# Nanobody mutations against a Bacteroidota phosphotransferase enzyme family protein

Target sequence: MKSIFPATYSTLCPIALSELIAEKYGLKNVQCKLLVRGVGDTYRVESEEDRFILRIYRSSHRSLDHIKEEVRLLQALKDAHVSVSYPITTLSGKPILKLEAIEGERYAVLFSFVKGRVIRVMNDNQFRALGNEM

Starting nanobody, numbered sequentially like the target: QVQLVESGGGLVQPRGSLRLSCAASGFTSSINYMSWYRQAPGKEREMVSTIVISTGKTNYSDSVKGRFTISRDNAKNTVYLHMNSLKPEDTAVYYCNALYRNLQPWGQGTQVTVSS

Folding the sequences together gives this model.
Amino acid sequence: MKSIFPATYSTLCPIALSELIAEKYGLKNVQCKLLVRGVGDTYRVESEEDRFILRIYRSSHRSLDHIKEEVRLLQALKDAHVSVSYPITTLSGKPILKLEAIEGERYAVLFSFVKGRVIRVMNDNQFRALGNEM
Amino acid sequence: QVQLVESGGGLVQPRGSLRLSCAASGFTSSINYMSWYRQAPGKEREMVSTIVISTGKTNYSDSVKGRFTISRDNAKNTVYLHMNSLKPEDTAVYYCNALYRNLQPWGQGTQVTVSS
């Protein structure tokens, strides 16, 4: 049994994420690039179809139930025609993807890209898109 | 103006069959996938089936596997849901959804009612 030093948190490989996102969402020619590390990691996702934002949550800061509530609220805002980055569903119809990282289970959500900054999808209390800072 | 329009819903007896259609219009480039969802009164909307438009690869929820078949007609920008062996539990409003660029538009839904 090999010994691997324990980790509380890992930054996931963008190349492996690109392959996973292409498979799970049916997207073509996917490239993921890490943009920011914070409460969770945020990646920019480029594809033939369009641009997206991928958020990989830290399990120590967000429970699955908390993430589900955030996703539900963002979908409701989109349905009310509020300009927000809203969750994209996988081919199996799920808005939340589960990953096995070295430190354990992690959750991920792929969001639509909305003009300007979308700080709300990275924050517990932010549910509205912020306008583009000019 | 991208638009998805469902049709083919109705009242059907148990063990009966029905075919739903979702016609897509206003799309200027290819659609990634198209999906059927359903929502029964008092329940959350749930995925039924998805088809990847370019490859024809399909996905089904466990509750409909073996009974429902999703198919596409790319020349008509239309997907179909062939529903066989219908049960009262299949009663719901069925919605069409698509992933197009980074948009996920919805249709207005079509009612399917399975009752004796």
């Amino acid at each position: 049994m090999k010994s691997i030093f324990p980790a509380t948190y890992s930054t996931l490989c963008p190349i492996a994420l690109s392959e996973l996102i292409a498979e799970k969402y049916g997207l073509k020619n996917v490239q993921c690039k890490l943009l920011v590390r914070g409460v969770g990691d945020t990646y920019r996702v480029e594809s033939e179809e369009d641009r997206f934002i991928l958020r990989i949550y830290r399990s120590s800061h967000r429970s699955l139930d908390h993430i589900k509530e955030e996703v539900r609220l963002l979908q409701a805002l989109k349905d009310a025609h509020v300009s927000v980055s809203y969750p994209i569903t996988t081919l199996s119809g799920k808005p939340i993807l589960k990953l096995e990282a070295i430190e354990g289970e992690r959750y991920a959500v792929l969001f639509s890209f909305v003009k300007g900054r979308v700080i709300r999808v990275m924050n517990d209390n932010q549910f509205r898109a912020l306008g583009n800072e000019m | 103006q991208v638009q998805l329009v469902e049709s083919g819903g109705g009242l059907v007896q148990p063990r009966g069959s029905l075919r739903l259609s979702c016609a897509a219009s206003g799309f200027t480039s290819s659609i990634n996938y198209m999906s059927w969802y359903r929502q029964a009164p008092g329940k959350e909307r749930e995925m039924v089936s998805t088809i990847v438009i370019s490859t024809g690869k399909t996905n089904y929820s466990d509750s409909v596997k073996g009974r429902f078949t999703i198919s596409r007609d790319n020349a008509k920008n239309t997907v179909y849901l062939h529903m066989n062996s219908l049960k009262p539990e299949d009663t719901a409003v069925y919605y069409c959804n698509a992933l197009y660029r980074n948009l996920q538009p919805w249709g207005q839904g079509t009612q399917v009612t399975v009752s004796s």

All structures and outcomes here are computed predictions, and none comes from an experiment.

## N32→R and Q104→V

What happens when the binder takes N32→R in CDR1 and Q104→V in CDR3?

The modelled interface deteriorates sharply. N32 hydrogen-bonds to target E49 and the G26 backbone, while Q104 rests on target I88 and hydrogen-bonds to T89. The variant has no reliable pose. Valine cannot make glutamine's side-chain hydrogen bonds, which may matter, but either mutation could be responsible. The starting design remains the running best.

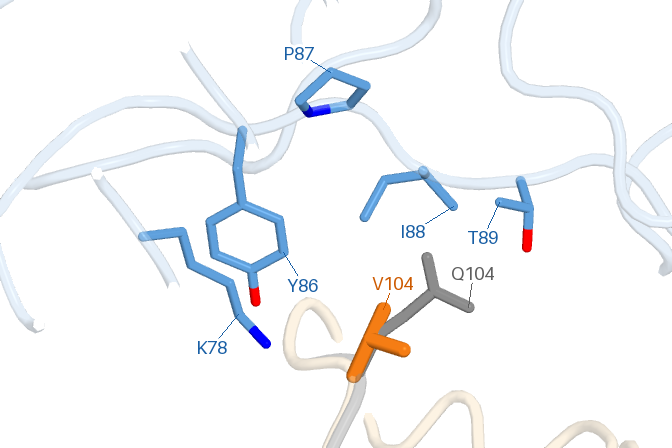
Q104→V, laid onto the earlier pose near target K78, Y86, I88 and T89, with the old side chain gray, the new one orange and target residues blue. Each close-up shows one of several predicted models, with close polar atoms joined by dashes; the text follows the consensus of the predictions, so the two can differ.

## N32→G and N102→L

How does the binder fare with N32→G and, in CDR3, N102→L?

Predicted binding is greatly reduced. N102 lies against target D50, F52 and S112 and hydrogen-bonds to the F113 backbone. Leucine has no polar group to offer there, and glycine removes the side chain that meets target E49. Both losses are plausible causes, but the variant cannot be placed with confidence, and it is dropped.

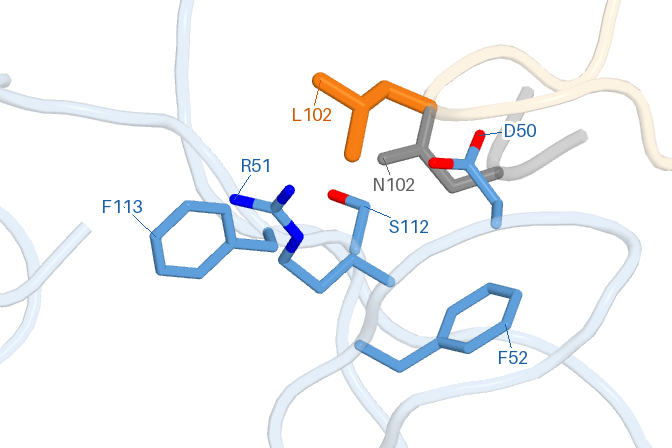
N102→L beside target D50, F52, S112 and F113.

## N59→K, L99→M and N102→D

What comes of N59→K in CDR2 with L99→M and N102→D in CDR3?

The variant is predicted to destabilize the complex. D102 loses asparagine's hydrogen bond to the target F113 backbone and puts a negative charge beside target D50, a likely source of repulsion. M99 reaches target F52 as well as I88, but K59 keeps only target L91 and lets go of S92. Binder Y33 also loses a hydrogen bond to target T89. None of these mutations is kept.

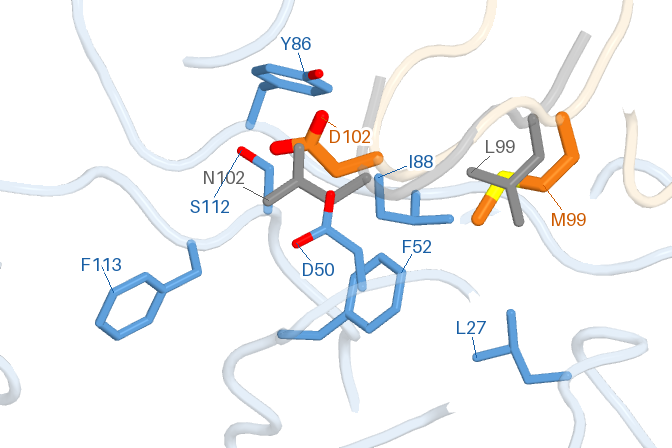
N102→D and L99→M among target D50, F52, I88 and F113.

## N102→Y and L103→R

What do the neighbouring CDR3 mutations N102→Y and L103→R do?

They are predicted to destabilize the complex severely. L103 only grazes target Y86, whereas N102 fits against target D50, F52 and S112. A tyrosine ring may be too bulky for that spot, though no dependable pose emerges to show it and arginine could contribute. The starting design stays.

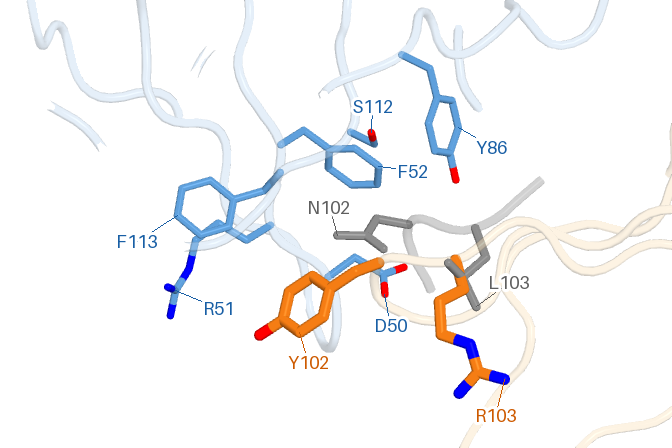
N102→Y and L103→R near target D50, F52, Y86 and S112.

## Y33→R and L103→Q

How does the interface respond to Y33→R in CDR1 together with L103→Q?

The modelled interface improves. Y33 hydrogen-bonds to target T89 and leans on L91. R33 gives up the L91 contact, keeps the bonds to T89 and adds one to the target Y25 backbone. Arginine's long side chain and multiple donors seem suited to spanning these sites. Q103, like leucine, hardly meets target Y86, so R33 is the likelier source of the gain, although it is not tested alone. Both mutations enter the running best.

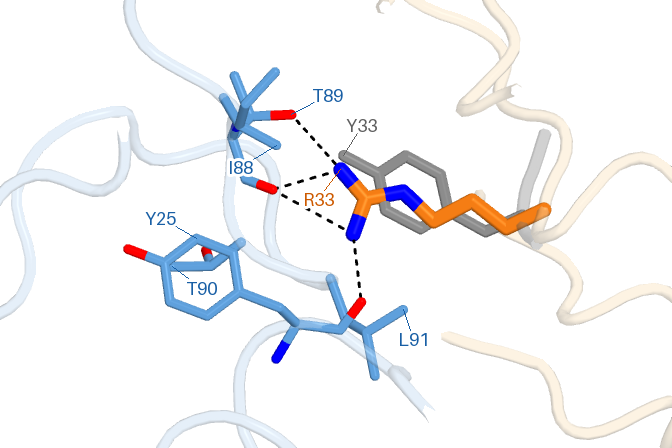
Y33→R with target Y25, T89 and L91.

## M34→I, K57→R and N102→S

What follows from M34→I in CDR1, K57→R in CDR2 and N102→S?

Predicted binding is improved. K57 only brushes target L91, but R57 lies against it and hydrogen-bonds to the backbone of E23 in a target helix. S102 trades asparagine's bonds to the target R51 and F113 backbone for bonds to D50 and Y86, staying against F52. Position 34 has no lasting target contact before or after. The credit cannot be divided, and all three mutations are carried forward.

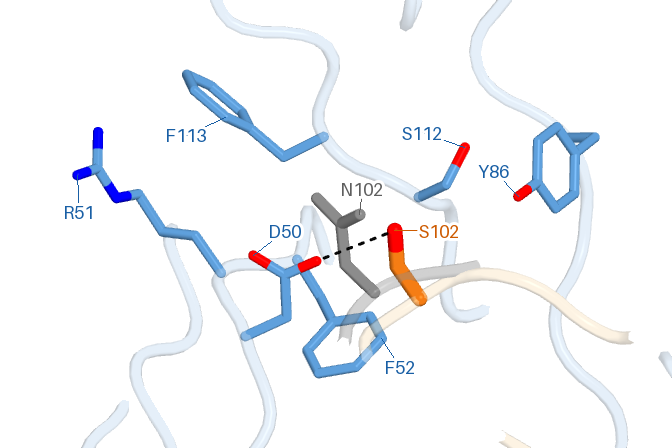
N102→S beside target D50, R51, F52, Y86 and F113.

## V52→Y, N59→F and Q104→F

What is the effect of V52→Y and N59→F in CDR2, combined with Q104→F?

Predicted binding falls steeply, and the variant finds no trustworthy pose. Binder V52 sits against target L91, and N59 lightly touches L91 and S92. Aromatic rings might crowd that loop, while F104 cannot reproduce glutamine's side-chain hydrogen bonds to target T89. The running best is unchanged.

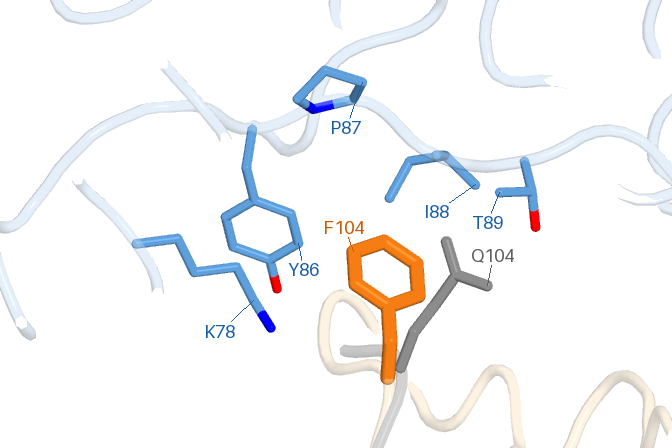
Q104→F, laid onto the earlier pose near target Y86, I88 and T89.

## R33→L and S54→Q

Where do R33→L and the CDR2 mutation S54→Q lead?

The modelled interface deteriorates badly. Leucine's side chain cannot form the hydrogen bonds that link R33 to target Y25 and T89, whereas S54 has only a glancing contact with target K28. Losing arginine is thus the more obvious explanation, though the variant's placement is too uncertain to confirm it. Neither mutation is retained.

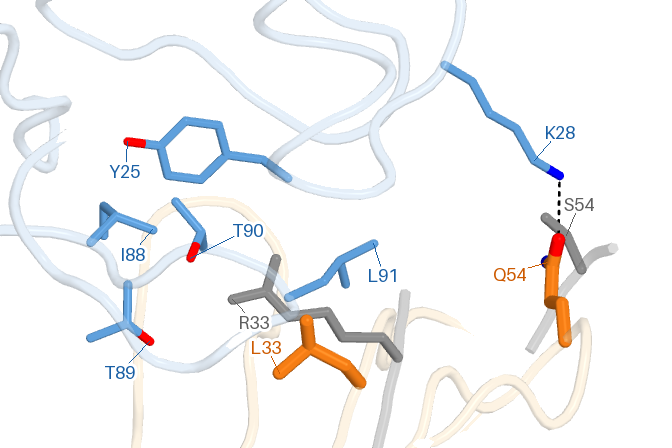
R33→L and S54→Q near target Y25, K28 and T89.

## T50→F and S102→K

How do T50→F in CDR2 and S102→K affect the complex?

The pair is predicted to destabilize it greatly, leaving no credible pose. Binder T50 hydrogen-bonds to the target L91 backbone, and S102 to target D50. Phenylalanine removes a hydroxyl and adds bulk. Lysine could in principle pair with D50, but may be too long for the space serine occupies. Both are discarded.

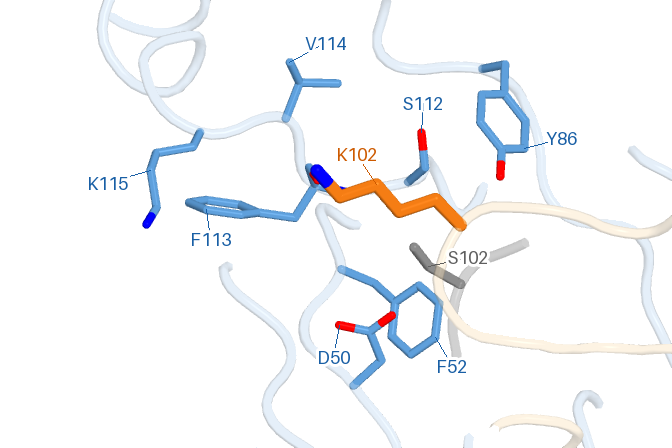
S102→K near target D50, F52, S112 and F113.

## S102→N and Q103→L

What if S102→N and Q103→L restore the starting residues at these positions?

Predicted binding is essentially unchanged. N102 gives up serine's side-chain bond to target D50 but bonds to the target R51 and F113 backbone, and L103 still just skims target Y86. Either small, neutral polar residue appears workable at 102, which hints that the earlier gain alongside S102 owes more to R57. The running best keeps S102 and Q103.

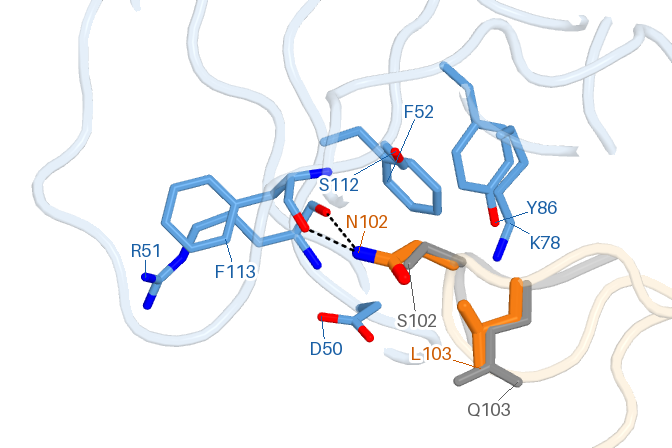
S102→N and Q103→L with target D50, R51, Y86 and F113.

## N32→R and Y100→W

What does N32→R do when paired with Y100→W in CDR3?

This variant is predicted to stabilize the complex. In place of asparagine's hydrogen bonds to target G26 and E49, R32 forms salt bridges with target E48, E49 and D50, an acidic run that suits a positive charge. W100, like tyrosine, makes no persistent target contact, though it could act indirectly. Binder L99 settles against target F52 and I88, and S102 shifts its bonding from target D50 to the R51 backbone. Both mutations join the running best. In hindsight, the first variant's setback points more toward Q104→V, although the background differs.

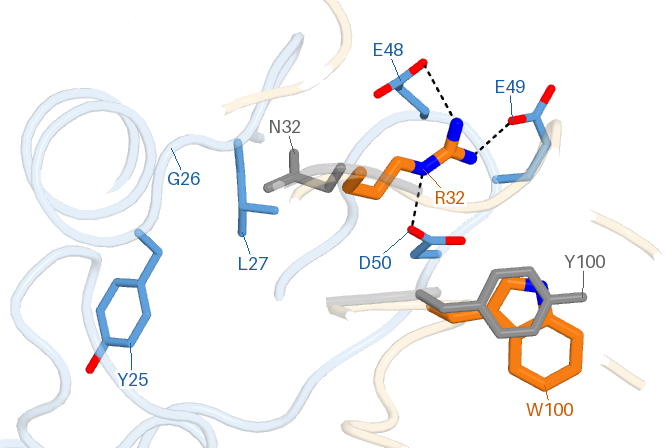
N32→R and Y100→W, with target G26, E48, E49 and D50.

## V52→I, S54→P and L99→S

How does the design take V52→I, S54→P and L99→S?

Predicted binding is much reduced, with no convincing pose. Binder V52 and S54 are at the fringe of the contact, but L99 covers the hydrophobic target residues F52 and I88. Serine would probably leave them poorly covered, and proline may distort CDR2. The variant is set aside.

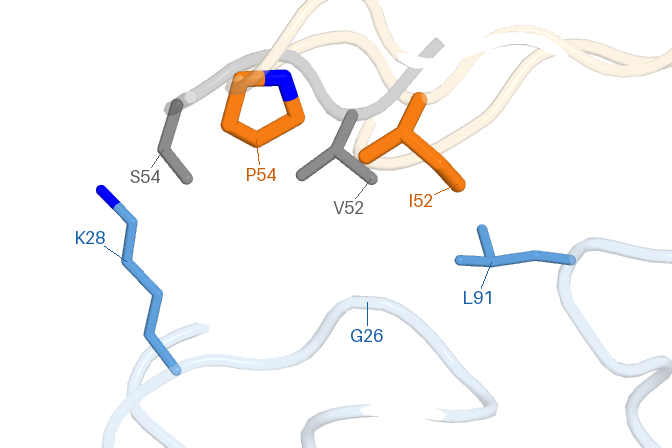
V52→I and S54→P near target G26, K28 and L91.

## R32→L, R33→Q and S102→Q

What results from R32→L, R33→Q and S102→Q?

A large deterioration of the modelled interface follows. L32 cannot form salt bridges with the target's acidic run, Q33 may fall short of spanning target Y25 and T89, and Q102 needs more room than serine beside target F52. These remain inferences because the pose is unresolved. The running best stands.

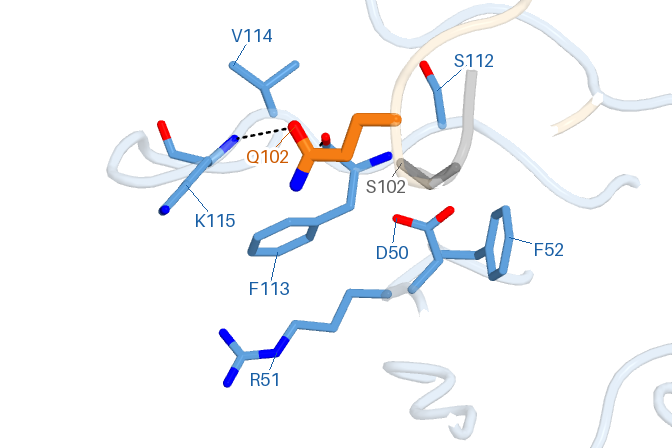
S102→Q beside target D50, R51, F52 and F113.

## R33→H, V52→R and L99→F

How do R33→H, V52→R and L99→F work out together?

They are predicted to destabilize the complex strongly, and no well-defined pose results. Histidine lacks the reach of R33 toward target Y25 and T89. Binder V52, which barely meets target G26 and L91, becomes large and charged. F99 stays hydrophobic but may fit target F52 and I88 less well than leucine. None is adopted.

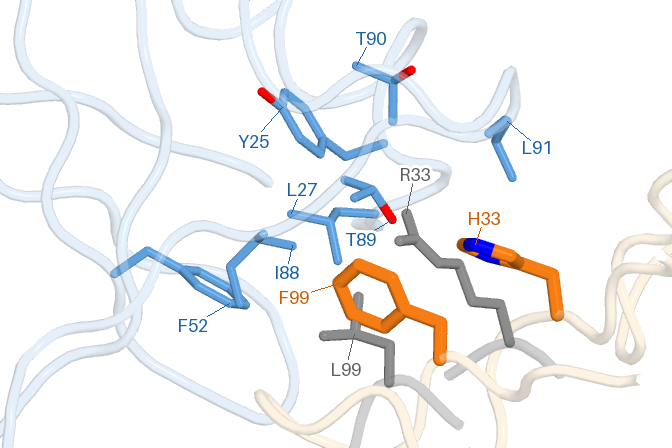
L99→F and R33→H near target Y25, F52, I88 and T89.

## R32→I and R33→K

What changes with R32→I and R33→K in CDR1?

Predicted binding is reduced by a wide margin. I32 touches target L27 and E49, but the salt bridges are gone. K33 bonds to target T89 and the T90 backbone without reaching Y25, and binder framework residue Y37 loses its hydrogen bond to T89. Keeping a positive charge at 33 is not enough in this combination, so both arginines stay.

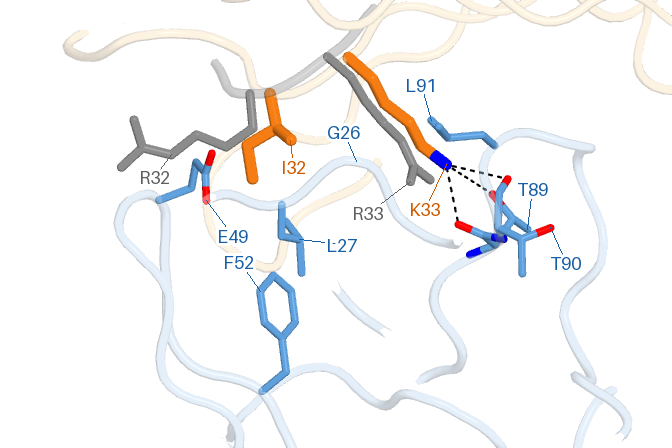
R33→K and R32→I with target L27, E49, T89 and T90.

## R57→S and S102→T

What is the outcome of R57→S with S102→T?

The modelled interface deteriorates. In the running best, R57 lies on target L91 and holds E23 through a salt bridge and a backbone hydrogen bond, whereas S57 makes no stable contact. T102 stays against target F52 and gains a backbone bond to Y86, but loses the bonds to target R51 and F113. Either mutation could account for the decline, and neither is kept.

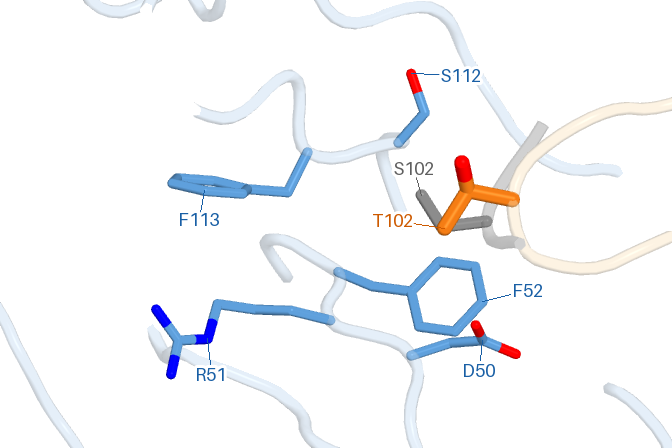
S102→T beside target R51, F52 and F113.

## The overall best and what the target favors

The overall best carries N32→R, Y33→R, M34→I, K57→R, Y100→W, N102→S and L103→Q. Its interface is predicted with confidence, and its predicted binding is greatly improved over the start.

Final sequence: QVQLVESGGGLVQPRGSLRLSCAASGFTSSIRRISWYRQAPGKEREMVSTIVISTGRTNYSDSVKGRFTISRDNAKNTVYLHMNSLKPEDTAVYYCNALWRSQQPWGQGTQVTVSS

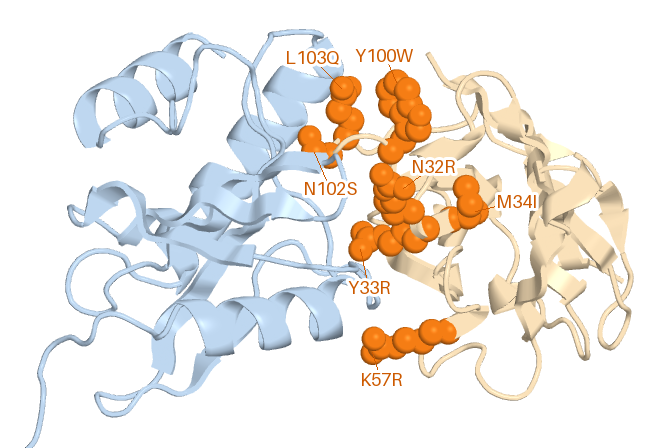
The final complex, with the target pale blue, the binder pale orange and the side chains that differ from the start as orange spheres.

The predictions favor arginine at binder position 32 for target E48, E49 and D50, at 33 to span target Y25 and T89, and at 57 for target E23 and L91. The target loop from I88 to G93 is further held by binder Y37, M47, T50, N59 and Q104, largely through hydrogen bonds from polar side chains. Binder L99 supplies hydrophobic cover for target F52 and I88. Position 102 suits serine or asparagine, both compact, neutral and able to bond to the target R51 and F113 backbone. Positions 34, 100 and 103 contribute little direct contact.

Because every variant combines mutations, the cautions are inferences. The predictions argue against removing those arginines, placing charge or bulk at 102, putting a hydrophobic residue at 104, shrinking L99 to serine, or crowding target L91 with large side chains at binder positions 50 and 52.